Tuning a nanobody against a bacterial DUF6036 domain-containing protein

This site on a bacterial DUF6036 domain-containing protein mixes oily and charged chemistry. Its helices display phenylalanine, isoleucine and valine beside arginine, lysine and glutamate, so a binder has to cover nonpolar surface while leaving each charge either water or a partner. All structures and outcomes described here are computed predictions about the interface, not measurements.

Target sequence: MLTVEKIKELFEALNEKLKLRGDIGEIGIIGGAVMCLVYQSRKATRDVNAIFKPTHVIRQCAAELAASYHLPTDWLNDAAKGYLQNTFKRQDVMNLSHLRIWAPEAEYMLAMKCLSARWDTHDREDVIFLIQFLKIDSAERVFKLIESYYPKKQIPPKTQFFIEEVFDPKEKKP

Starting nanobody: DVQLQASGGGSVQAGGSLRLSCVASQNIDSFDALGWYRQVPGSQRERVALILFGVPLYAGSVEGRFTISRDNAKNSIYLQMNNLKPEDSAVYYCRAKNSGEYWGQGTQVTVSS

Backbone model:
Amino acid sequence: MLTVEKIKELFEALNEKLKLRGDIGEIGIIGGAVMCLVYQSRKATRDVNAIFKPTHVIRQCAAELAASYHLPTDWLNDAAKGYLQNTFKRQDVMNLSHLRIWAPEAEYMLAMKCLSARWDTHDREDVIFLIQFLKIDSAERVFKLIESYYPKKQIPPKTQFFIEEVFDPKEKKP
Amino acid sequence: DVQLQASGGGSVQAGGSLRLSCVASQNIDSFDALGWYRQVPGSQRERVALILFGVPLYAGSVEGRFTISRDNAKNSIYLQMNNLKPEDSAVYYCRAKNSGEYWGQGTQVTVSS
């Protein structure tokens, strides 16, 4: 498990590798690492799922860090990049001399997690946290938010049921 | 046809504890939502606690005091109620939902000042 402190240490080490190469890198984190680093709703995550550029340079530096820090080779990975299909606002997470780390806005994180193919317990917990963080007061608002980012995606029936049950009819008050 | 049998209610002094039980007539793994609701005469039934796809949710008024849990081997759902207040007095109903929705018969909780 990667703690917030370990992830920050790894990003600083990655920055130093980029600096020595004369390269500038950009990493857009998604998934559990966002919940750790931005929202502090989790203390640790299994990996850092991200999109990054220059892809080959960052992948090579991450592999070198995996070896020297005795980490799995996929500690930094782009396994969920296919879920990033639309324009969204970014927020800064860390600005280092040769490495910029950003995350999507909370609204996009919510929409993306609702449509996650895996839909595991962590995804469900993150969805509940983001609904509360954004102060969303109805399932309809969640559905409209998802539609705004993914207008052509059908929300799976189980996901619809989950979101509706989060908002008990008695609790949907102005 | 699913039957839910609620028990464990009673009278207790403020600050006390009670544990509610709800036994289902079939495997509770088949339900997506398992919860406890309460009703005071003249009011609508309100959600107290819910296990939704494995994630527990609590009403703000009970957070930190009540704990919902399940025992799949016993087909049972529990509500551990600690630091009880007079405002917690109500009939407590368990609920199980998948494509159907099923309710227990209720168990009375009475908290004295």
């Amino acid at each position: 498990m990667l703690t917030v402190e370990k992830i920050k240490e790894l990003f600083e080490a990655l920055n130093e590798k980029l600096k020595l190469r004369g390269d500038i890198g950009e990493i857009g984190i998604i998934g559990g690492a966002v919940m750790c680093l931005v929202y502090q709703s989790r203390k640790a995550t299994r990996d850092v799922n991200a999109i990054f550029k220059p892809t080959h340079v960052i992948r090579q530096c991450a592999a070198e860090l995996a070896a020297s820090y005795h980490l799995p080779t996929d500690w930094l990975n782009d396994a969920a990049k296919g879920y990033l299909q639309n324009t969204f606002k970014r927020q800064d997470v860390m600005n280092l001399s040769h490495l910029r780390i950003w995350a999507p806005e909370a609204e996009y994180m919510l929409a993306m997690k609702c449509l996650s193919a895996r839909w595991d317990t962590h995804d469900r917990e993150d969805v509940i946290f983001l609904i509360q963080f954004l102060k969303i007061d109805s399932a309809e608002r969640v559905f409209k938010l998802i539609e705004s980012y993914y207008p052509k995606k059908q929300i799976p029936p189980k996901t619809q049921f989950f979101i509706e049950e989060v908002f008990d009819p008695k609790e949907k008050k102005p | 046809d699913v039957q839910l049998q609620a028990s464990g209610g009673g009278s207790v002094q403020a600050g006390g504890s009670l544990r509610l039980s709800c036994v289902a007539s079939q495997n509770i793994d088949s339900f997506d939502a398992l919860g406890w609701y309460r009703q005071v005469p003249g009011s609508q039934r309100e959600r107290v606690a819910l296990i939704l796809f494995g994630v527990p949710l609590y009403a703000g008024s009970v957070e930190g005091r009540f704990t919902i849990s399940r025992d799949n081997a016993k087909n049972s759902i529990y509500l551990q109620m600690n630091n009880l207040k007079p405002e917690d007095s109500a009939v407590y109903y368990c609920r199980a939902k998948n494509s159907g929705e099923y309710w227990g018969q209720g168990t009375q909780v009475t908290v004295s000042s």

Residues are numbered sequentially along each chain, not by an antibody scheme. At the start, the binder's CDR2 residues L52 and F53 lie against target F162 and its neighbours, while V55 and L57 meet target I128. Binder R95 forms a salt bridge with target E165. Each variant is built from the incumbent, the best design so far, and compared with it.

1. G54N+N98L is predicted to be beneficial and becomes the incumbent. In CDR2, G54 has no stable contact, whereas N54 grazes target T121 and R124. Position 98 in CDR3 holds no contact before or after. Binder D32 leaves target F161 and, in the new incumbent, pairs with target K158. Neither swap is tested alone, so neither can take the credit.

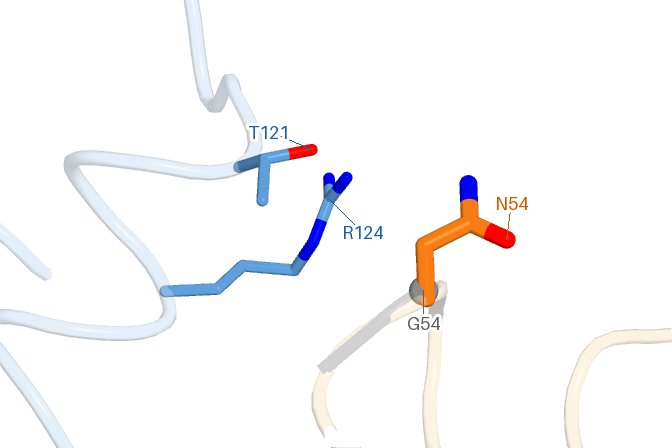
G54N beside target T121 and R124, with the old side chain gray, the new one orange and target residues blue. These views use one predicted model apiece and draw its polar contacts as dashes; only those that persist from model to model count as bonds in the text.

2. L57Y is predicted to be strongly deleterious. The CDR2 leucine rests on target I128 and V166, but with tyrosine the nanobody cannot be placed reliably. This nonpolar patch may suit a compact, branched side chain better than a ring.

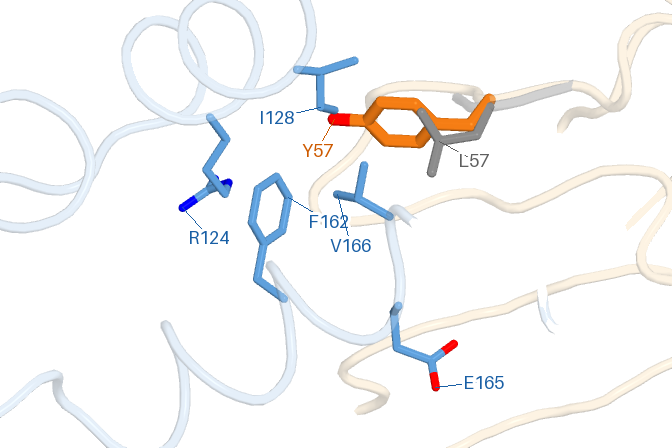
L57Y overlaid on the incumbent's pose, near target R124, I128, F162, E165 and V166.

3. For F53Q+L57D, the prediction is severely deleterious. Binder F53 normally nestles among target R124, K158, F161 and F162, and L57 covers target I128 and V166. No dependable complex emerges, plausibly because both hydrophobic contacts turn polar at once.

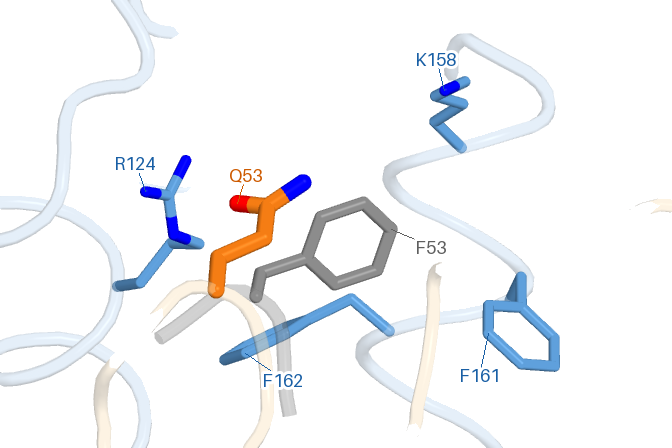
F53Q overlaid on the incumbent's pose, among target R124, K158, F161 and F162.

4. L57M is predicted to be deleterious. Methionine still reaches target I128 and V166, but the binder shifts, and its D32 trades the salt bridge with target K158 for contact with F161. Matching leucine's oiliness without its shape appears insufficient.

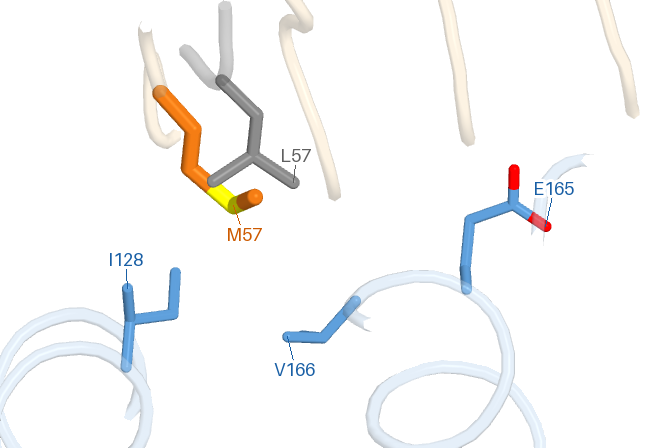
L57M with target I128, E165 and V166.

5. Together, D32S+F53Y have a deleterious predicted effect. Serine in CDR1 gives up the salt bridge to target K158 and finds no replacement. Y53 keeps the backbone hydrogen bond to target R124 and lies against R124 and F162, but loses K158 and F161 in a shifted pose. Either swap could be responsible.

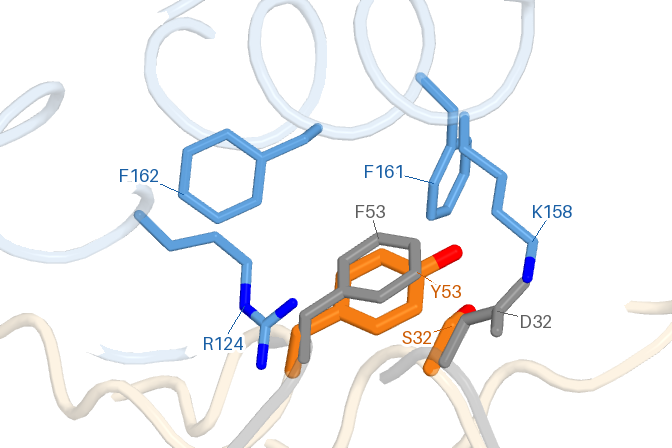
D32S+F53Y with target R124, K158, F161 and F162.

6. F53Y alone is also predicted to be deleterious. Tyrosine retains all of phenylalanine's partners, yet the bridge from binder D32 to target K158 disappears. The added hydroxyl may disturb the lysine that both binder residues touch.

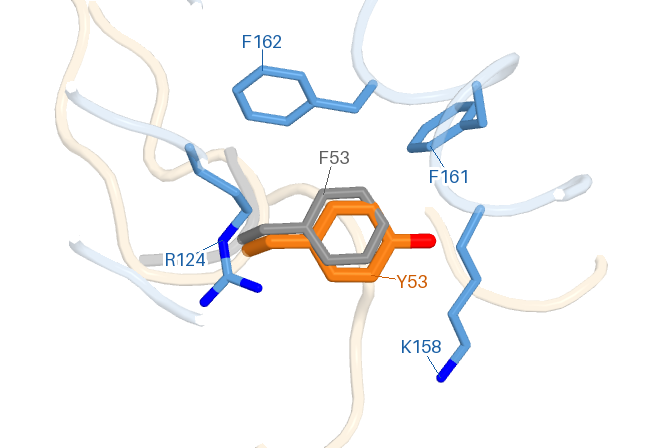
F53Y with target R124, K158, F161 and F162.

7. F53E+K97F is predicted to be highly deleterious. Both original residues, in CDR2 and CDR3, lean on target F161, and the variant has no trustworthy placement. Burying a carboxylate against aromatic rings is a likely cost, though it cannot be separated from the effect of K97F.

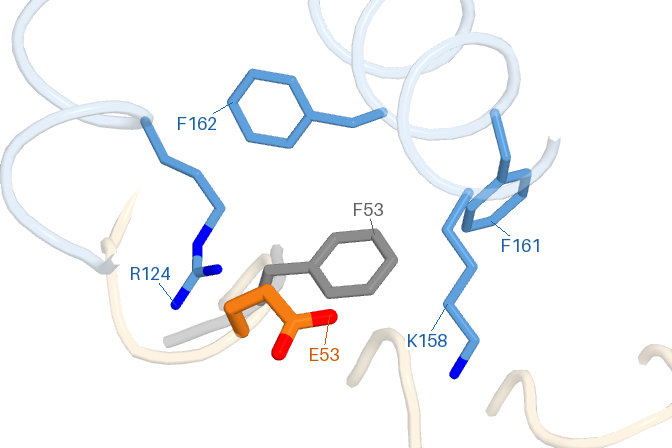
F53E overlaid on the incumbent's pose, among target R124, K158, F161 and F162.

8. With L52F+R95G, a large deleterious effect is predicted. L52 fits against target F162, E165 and V166, while R95 in CDR3 pairs with E165. The modelled complex becomes uncertain, perhaps from added bulk, the missing positive charge, or both.

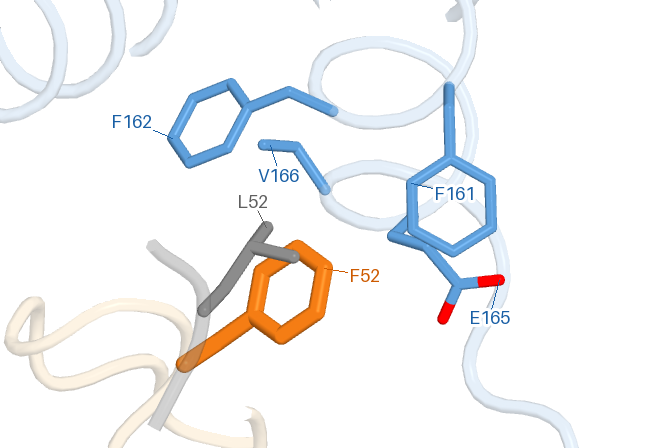
L52F with target F161, F162, E165 and V166.

9. A33I+L50Q is predicted to be deleterious. In CDR1, A33 only brushes target F161, whereas isoleucine presses on F161 and E165. Position 50 in CDR2 skims E165 either way. The binder moves and its K97 gains a salt bridge to target E165, but its D32 and F53 both lose target K158. Those losses may outweigh the gains.

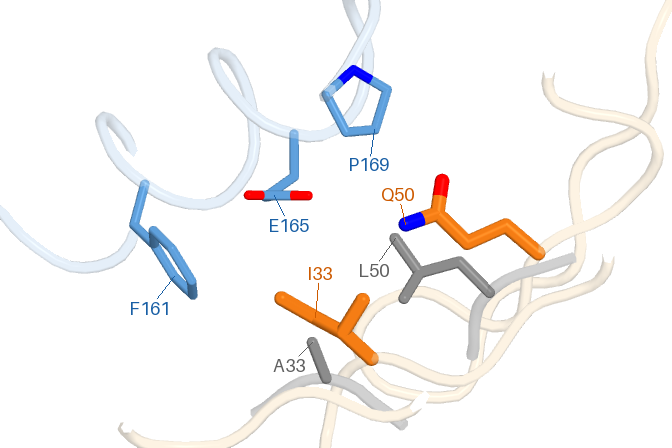
A33I+L50Q with target F161, E165 and P169.

10. A33L is predicted to be beneficial and is carried forward. Leucine extends alanine's glancing contact into packing against target F161 and E165, and the contacts with target K158 survive. It seems to fill spare room without displacing the binder. Because A33I came with a second swap, the comparison does not establish that leucine beats isoleucine.

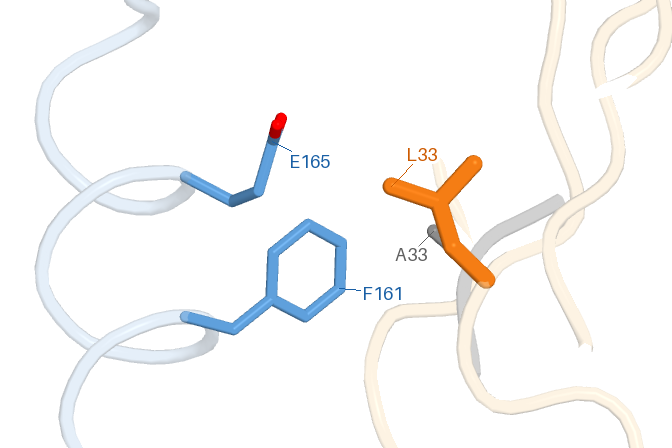
A33L with target F161 and E165.

11. The prediction for D32K is strongly deleterious. Lysine lies against target F161, but the salt bridge to target K158 is gone, and framework R47 loses touch with target D168. Reversing the charge probably turns attraction to K158 into repulsion.

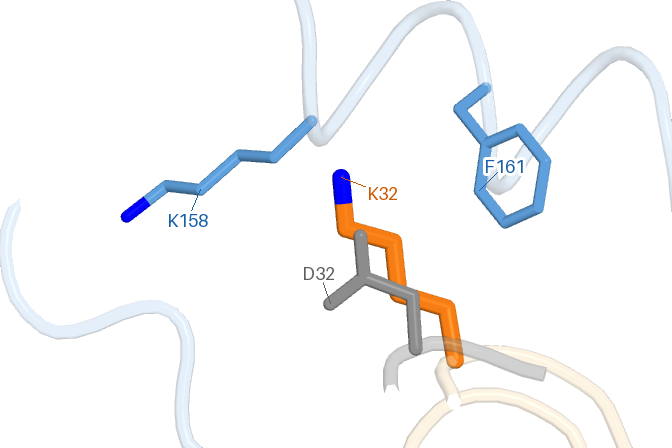
D32K with target K158 and F161.

12. L57F is predicted to be severely deleterious. In this incumbent, leucine contacts target I128, while phenylalanine reaches both I128 and V166, so the contacts do not explain the drop. Alongside the tyrosine and methionine variants, it suggests a preference for leucine's shape.

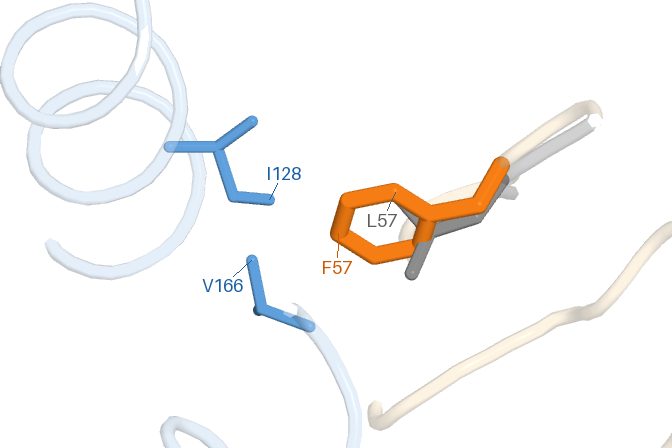
L57F with target I128 and V166.

13. L33T has a highly deleterious predicted effect. Without leucine against target F161 and E165, no reliable arrangement is found. Threonine is shorter, more polar and branched next to the backbone, any of which could spoil the fit.

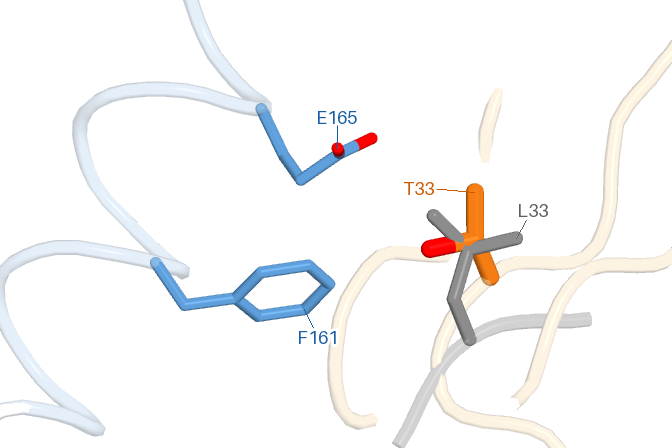
L33T with target F161 and E165.

14. F53M is predicted to be beneficial and joins the incumbent. Methionine keeps the backbone hydrogen bond to target R124 and the packing against R124, K158, F161 and F162. Unchanged partners leave the gain unexplained, although a flexible, nonpolar chain may settle among them more easily than a rigid ring.

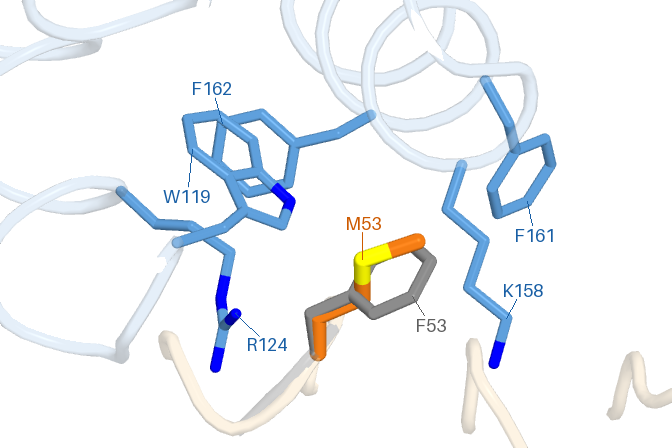
F53M with target W119, R124, K158, F161 and F162.

15. L50W+L52F is predicted to be strongly deleterious. L50 only grazes target E165, but L52 now sits against target F161, F162 and E165. With both leucines enlarged to aromatics, the binder finds no convincing position, possibly through crowding.

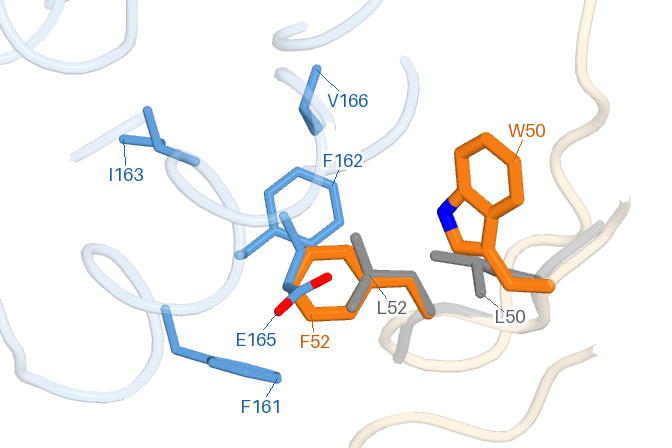
L50W+L52F overlaid on the incumbent's pose, near target F161, F162, I163, E165 and V166.

16. On its own, L52F is again predicted to be severely deleterious. Replacing the leucine that meets target F161, F162 and E165 is enough to leave the complex uncertain. All variants carrying this swap fare alike, which suggests there is too little room for a ring.

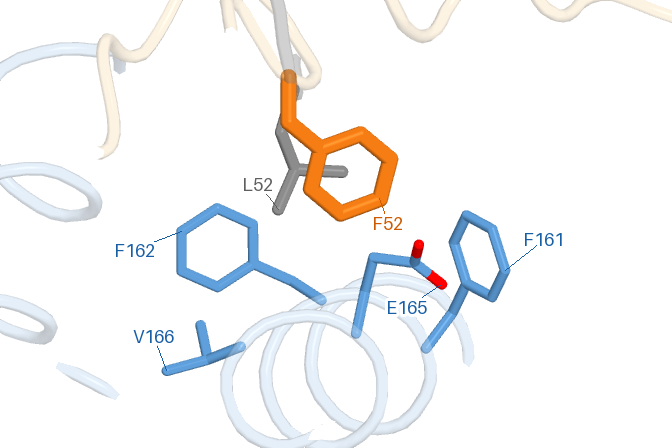
L52F with target F161, F162, E165 and V166.

The best design carries A33L+F53M+G54N+N98L, a combination predicted to be strongly beneficial relative to the start.

Final nanobody: DVQLQASGGGSVQAGGSLRLSCVASQNIDSFDLLGWYRQVPGSQRERVALILMNVPLYAGSVEGRFTISRDNAKNSIYLQMNNLKPEDSAVYYCRAKLSGEYWGQGTQVTVSS

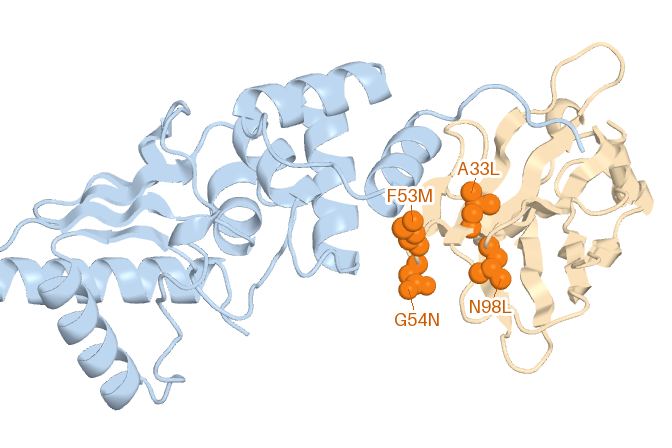
The final complex, with the target pale blue, the binder pale orange and the side chains of A33L+F53M+G54N+N98L as orange spheres.

The predictions favor a binder that covers target F161 and F162 with nonpolar, nonaromatic side chains: leucine at 33 and 52, and methionine at 53, whose backbone bonds to target R124. Binder V55 covers target E125 and I128. Leucine remains the best residue tried at 57, although it is not among the final design's main contacts. N54 and L98 are supported only as a pair.

Around this core, the models favor complementary charges, with binder D32 facing target K158 and binder R95 facing target E165. The framework also takes part, though no swap tests it: R45 pairs with target E171, R47 bonds to the backbone of target E165 and V166, and W103 rests on target K172 and P174. The predictions argue against aromatic rings at 52 or 57, polar replacements at 33 or 53, a positive charge at 32, and swaps that gain a local contact at the expense of the bridge to target K158.